Substitutions in a minibinder against a Knr4/Smi1-like protein

The target was a Knr4/Smi1-like domain-containing protein from Enterobacterales.

Target sequence: MPISCGKPTTQDEIKILEVKFKISLPEDYKEFLRLKNGFVVKSPDFCELEYEGVDEGVIAFYALFGINMKNPNHDIFRQNENVLSELDFIDDKLIIGDDPGGNFYLILNGSESQGLYYWDRTHLHAEDDIQEFEIAEKNECGNIYKITNGFTEFYKKICEISLDAGMNVTVDL

Starting binder sequence: SLMKEVFQFMEDSQKEFLEKHPKITEEMIVEFLEELKKDVESEFDLDKKQLKKLNEKILYFYKFLKKVEADNQ

Predicted complex (target, then binder):
């Protein structure tokens, strides 16, 4: 399963991201942006993470976005420009990745909510009996589930799944 | 549970579809998903709530297959 990363980026570009979207990002996530700057599973592959907060017991993962990506679908500025306003009732947020079907992964770093979250924007789990979301939707935007306490824990899970699936690193520089 | 079996059946069918067709089009996606829905409804005895979950999963597959189509450009 091939994985693509972006080109290393700079603290200046990360600061531009923070200013534009009005968030102070956790240091471990900024380190990921600097050194990896994206983590994209090659279509049609994707990862499944164990998560007992939904009926299926898994949630899917496709990509972590990066700064200045050639493909706009993997570019963190582009992804946040279009959709982030649907979450106006939440402060200190950033969309950092997605699943195969149009749901998103978020970093929240506010006083009431912090960590790595999954946003069920497509309502994939709306009819589930088990729906252990932390943040209820407003205006039918989709419920938001806490996955891990921080980025490092999440990133380790993704890396372990990729390794178990026989990950082959492809250089697309 | 029954829906886990349904979703596994759907995922297996999608994998087979993608293996057989290196390049896909909107028409192929729609045809595949219509057939998949009929196959699920034929193979499994679903109630009203389960049919709604099926419809949401079909839409999810559609969005994913559109992403695959775009990557084939």

Every structure and effect on binding reported here came from computation, not experiment.

Round 1 tested K63N in the binder's third helix, where K63 lay against target G101. Following this substitution, the binder was predicted to bind more tightly. N63 kept that contact and added a hydrogen bond to the G101 backbone, which probably suited a short amide, since glycine leaves its backbone exposed. Binder Y60 gained contact with target P100, while binder Y60 and K67 lost hydrogen bonds to target D99 and binder L18 left target P44. K63N was carried forward in the parent sequence.

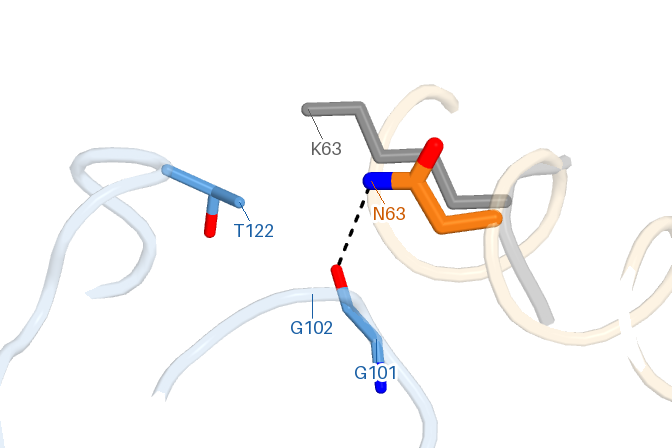
K63N near target G101, G102 and T122, with the old side chain gray, the new one orange and target residues blue. Only one of the repeated predictions is pictured each time, with dashes for its possible hydrogen bonds; the text follows the consensus of the predictions, so the two can differ.

Round 2 tested Y60L in the third helix, where Y60 rested on target D99, P100, G101 and L124. The modelled interface came out worse than the parent's, and Y60 was retained. L60 touched only target F46 and P100, so leucine probably covered too little of the surface that the ring had spanned. New contacts from binder E11 and K15, including a K15 salt bridge to target D45, did not compensate.

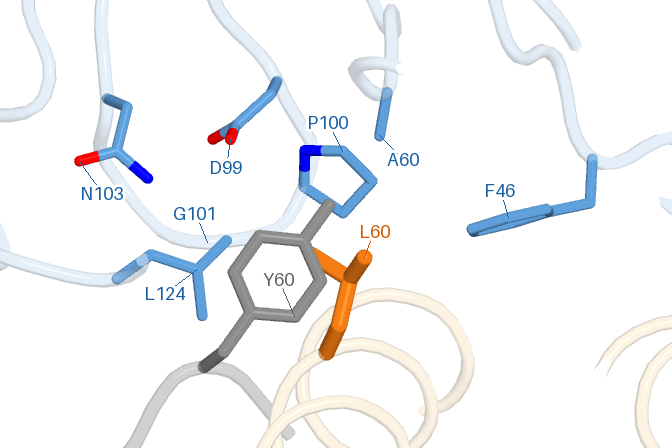
Y60L with target F46, D99, P100, G101 and L124 among the residues drawn.

Round 3 tested F64Q, at a third-helix residue that sat against target P44, F46 and P100. With this substitution, predicted binding fell sharply, and F64 was kept. The variant could not be placed on the target with confidence. Two prolines and a phenylalanine form a hydrophobic patch, for which a polar amide was presumably a poor partner.

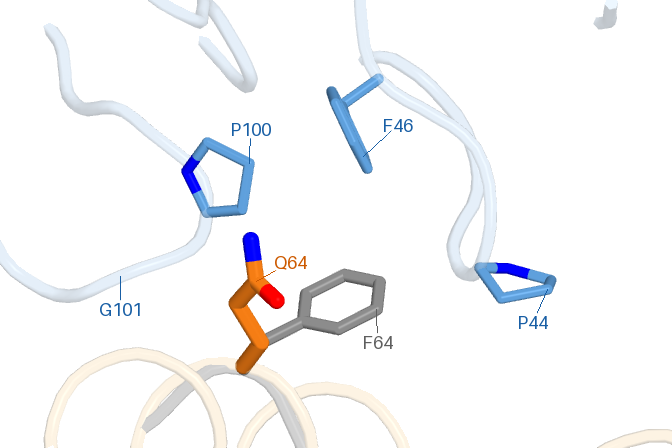
F64Q laid onto the parent's pose, beside target P44, F46, P100 and G101.

Round 4 tested E56G in the binder's third helix, where the glutamate touched target H123. The substitution was predicted to be roughly neutral for binding and was not adopted. G56 only grazed target L124. Since the side chain could be removed at little cost, it had probably contributed little.

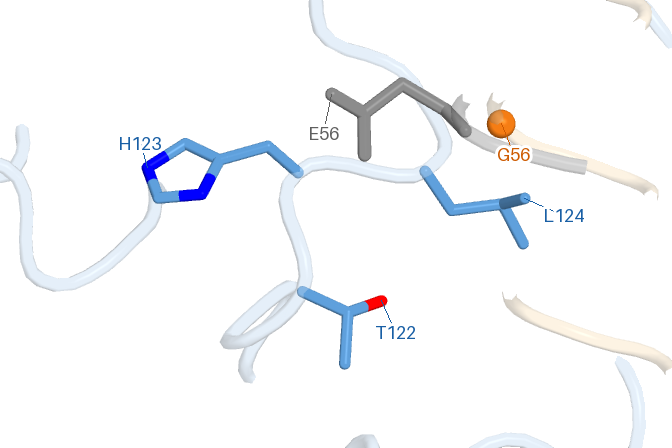
E56G beside target T122, H123 and L124.

Round 5 tested F7Y in the first helix, where F7 leaned on the target's E56. The resulting binder was expected to bind about as tightly as the parent sequence, which stayed unchanged. Y7 made the same contact, suggesting that the ring did the work and the hydroxyl added nothing.

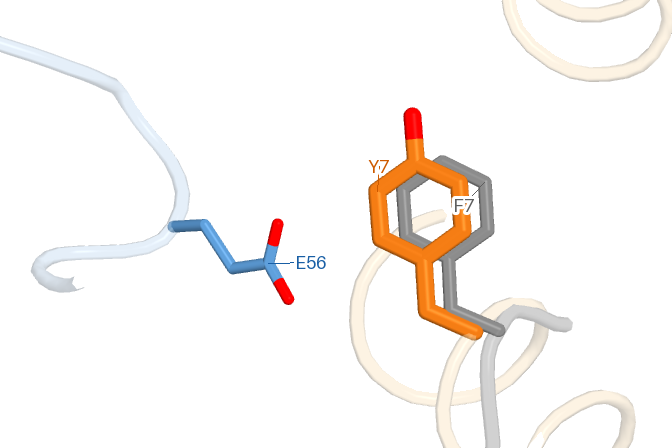
F7Y beside target E56.

Round 6 tested K67E in the third helix. K67 touched target Y62 and P100 and formed a salt bridge with target D98. The computed interface was far worse than the parent's, and the substitution was dropped. The binder took a different pose, with E67 hydrogen-bonded to target N71. Replacing an attractive charge with a repulsive one beside D98 probably disfavored the original arrangement.

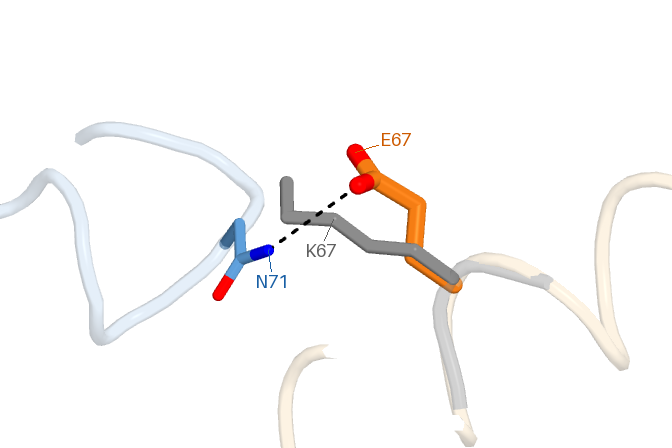
K67E near target N71, with the old binder laid onto the new pose.

Round 7 tested K49L in the third helix, where K49 lay along target E127 and paired with target D129. Predicted binding went down, so K49 stayed. L49 still touched E127 but could not form the salt bridge, and binder K53 also lost its bridge to target D128. This acidic loop appeared to need the positive charge.

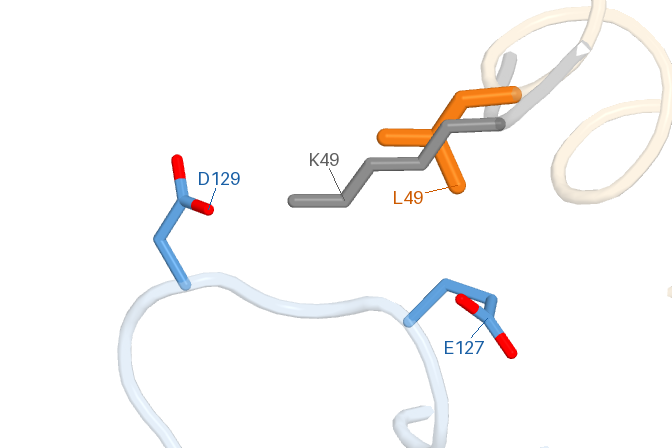
K49L beside target E127 and D129.

Round 8 tested K52L, about one helical turn along, where the lysine both lay against target E127 and formed a salt bridge with it. The substitution made little difference to modelled binding and was not kept. L52 preserved the packing, and binder E56 gained contact with target L124. This salt bridge seemed dispensable, perhaps because exposed ion pairs often gain little over contact with water.

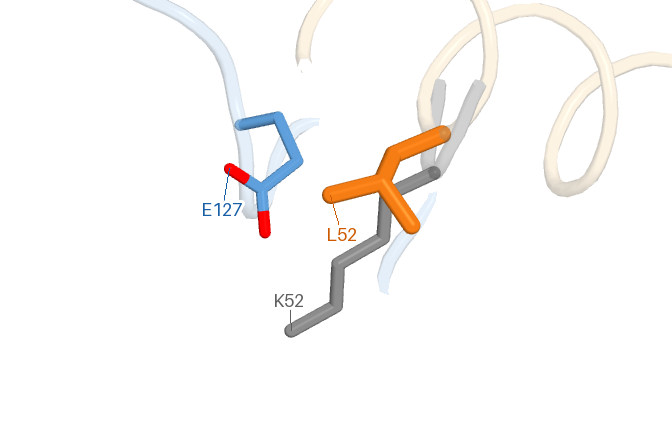
K52L beside target E127.

Round 9 tested N63A, replacing the asparagine that touched target G101 and hydrogen-bonded to its backbone. This variant was predicted to bind less tightly than the parent, so N63 remained. A63 touched G101 without the hydrogen bond. Binder Y60 and K67 regained their bonds to target D99 as Y60 left target P100, but these apparently did not make up for the amide.

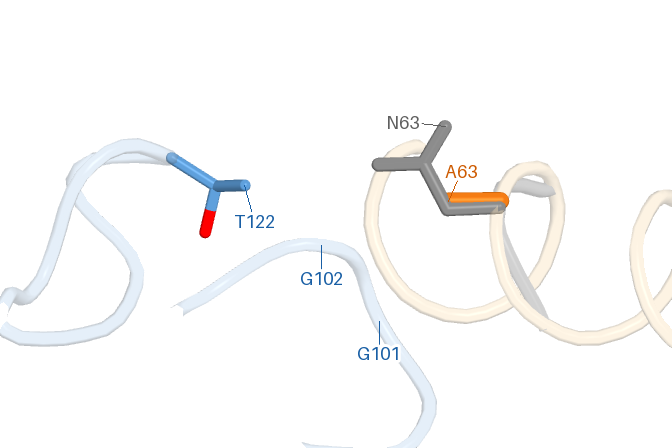
N63A near target G101, G102 and T122.

Round 10 tested F64T, at the ring covering target P44, F46 and P100. The predicted interface was worse than the parent's, and the substitution was discarded. T64 touched F46 and P100 and hydrogen-bonded to the P100 backbone, but did not reach P44. As the glutamine had suggested, polar groups seemed a poor exchange for broad hydrophobic coverage here.

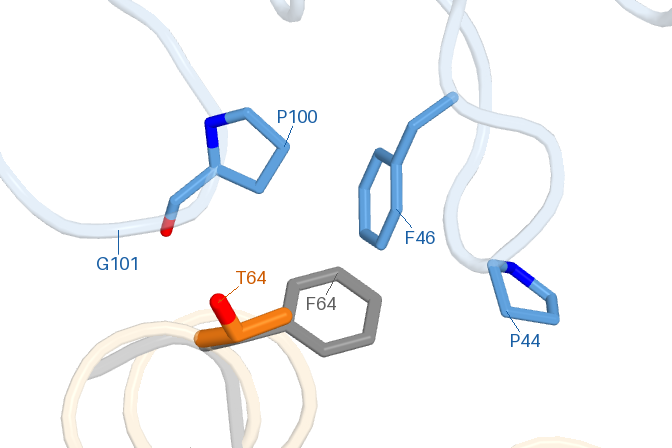
F64T among target P44, F46, P100 and G101.

Round 11 tested F7M, at the first-helix ring lying on target E56. Computed binding declined, and F7 was retained. M7 made only slight contact with that glutamate. Together with the tolerated tyrosine, this suggested that a flat, rigid ring held the contact better than a flexible chain.

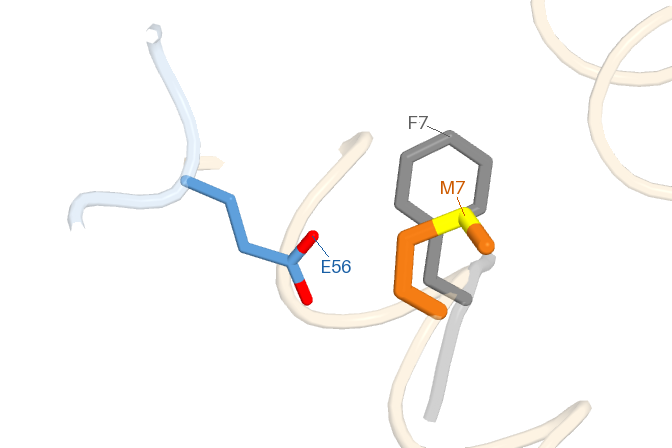
F7M beside target E56.

Round 12 tested E56Y, at the binder glutamate that touched target H123. The substitution was predicted to help binding and joined K63N in the parent sequence. Y56 lay against both H123 and A126 of the target. Binder Y60 traded its contact with target P100 for a hydrogen bond to target D99, and binder D71 gained packing against target S43. Because glycine had been neutral, the benefit probably came from the ring's added contact more than from removing a negative charge.

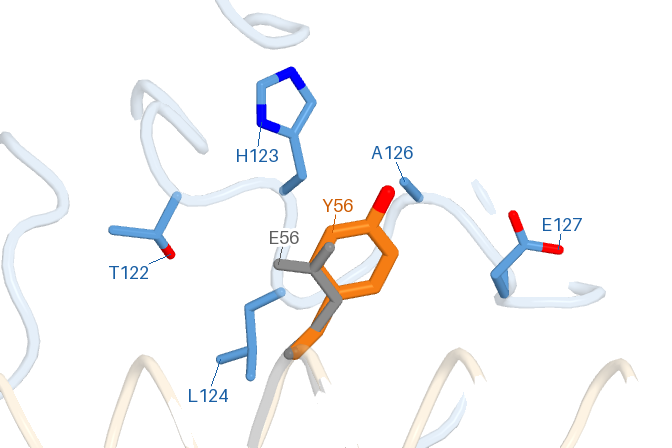
E56Y beside target T122, H123, L124, A126 and E127.

Round 13 tested N63A on the parent now carrying Y56, in which N63 still touched target G101 and bonded to its backbone. Following the substitution, the binder was expected to bind less tightly, and N63 was kept. A63 retained the packing but lost the hydrogen bond. No other contacts changed, which pointed more directly to that bond as the asparagine's contribution.

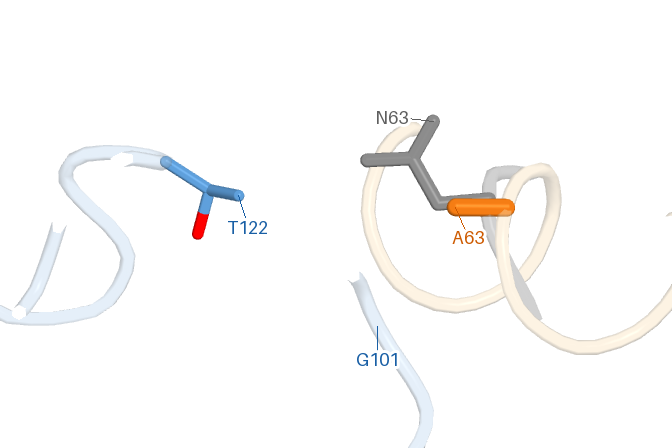
N63A near target G101 and T122.

Round 14 tested F64W, where the phenylalanine still sat on target P44, F46 and P100. The modelled interface was better than the parent's, and F64W was carried forward. W64 kept all three contacts and also reached target S43 and Y62, while binder K67 gained a hydrogen bond to the target P100 backbone. The larger ring system probably filled the patch more completely, consistent with the losses for glutamine and threonine.

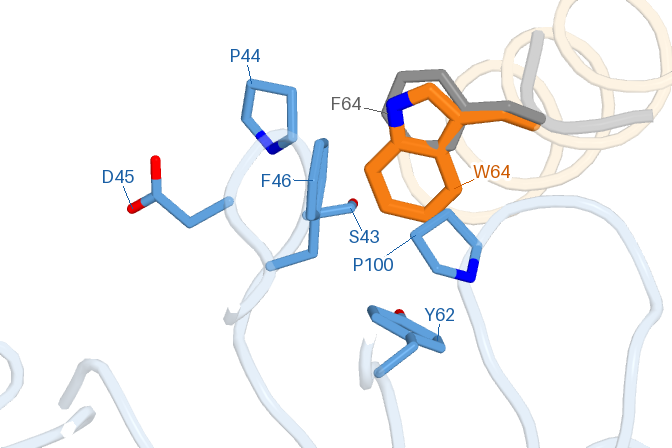
F64W among target S43, P44, D45, F46, Y62 and P100.

Round 15 tested K57Y in the third helix, where K57 formed a salt bridge with target E56. With this substitution, predicted binding went down, and the parent sequence stood. Y57 touched target L124 instead. Binder S1, E11 and L18 gained contacts, but binder F7, Y60 and W64 lost their respective contact with target E56, hydrogen bond to D99 and contact with S43. Losing the charge pair may have shifted the binder out of its better fit.

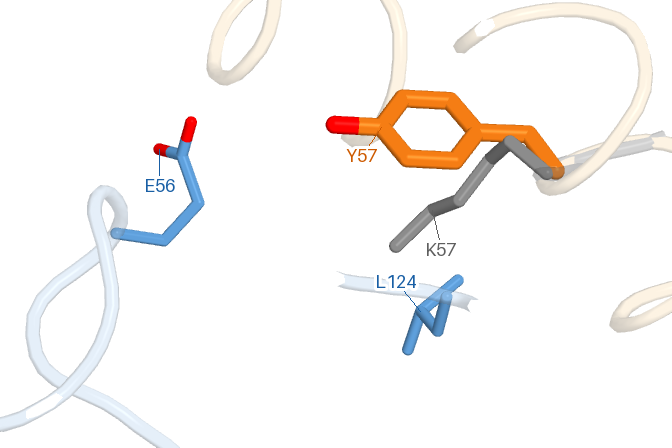
K57Y near target E56 and L124.

The best design overall carried E56Y, K63N and F64W. It was predicted to bind far better than the starting binder, with a confidently modelled interface.

Final binder sequence: SLMKEVFQFMEDSQKEFLEKHPKITEEMIVEFLEELKKDVESEFDLDKKQLKKLNYKILYFYNWLKKVEADNQ

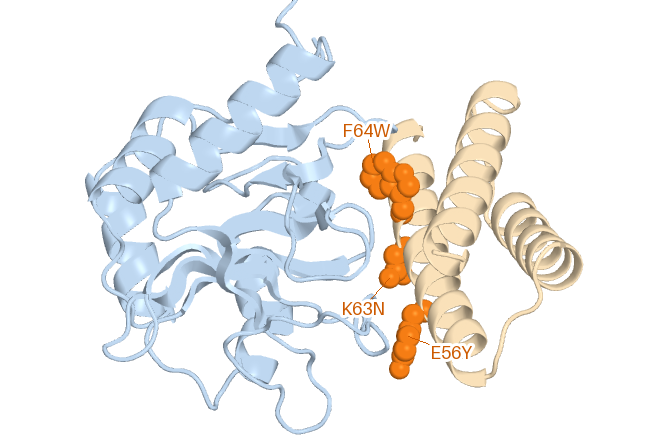
The final complex, with the target pale blue, the binder pale orange and the side chains that differ from the start as orange spheres.

Against this target, the predictions favored an interface carried mainly by the binder's third helix. They favored aromatic side chains at three of its positions: tryptophan at 64 over target P44, F46 and P100, tyrosine at 60 across target D99, G101 and L124, and tyrosine at 56 against target H123 and A126. Asparagine was preferred at binder position 63, where it could bond to the target G101 backbone. Lysines were favored at binder positions 49, 57 and 67, facing target D129, E56 and D98 respectively, whereas position 52 also tolerated leucine. In the first helix, position 7 accepted either phenylalanine or tyrosine against target E56.

The predictions argued most strongly against glutamine at binder position 64 and a negative charge at 67. They also disfavored threonine at 64, giving up the rings at 7 or 60, trimming 63 to alanine, and exchanging the lysines at 49 or 57 for uncharged residues.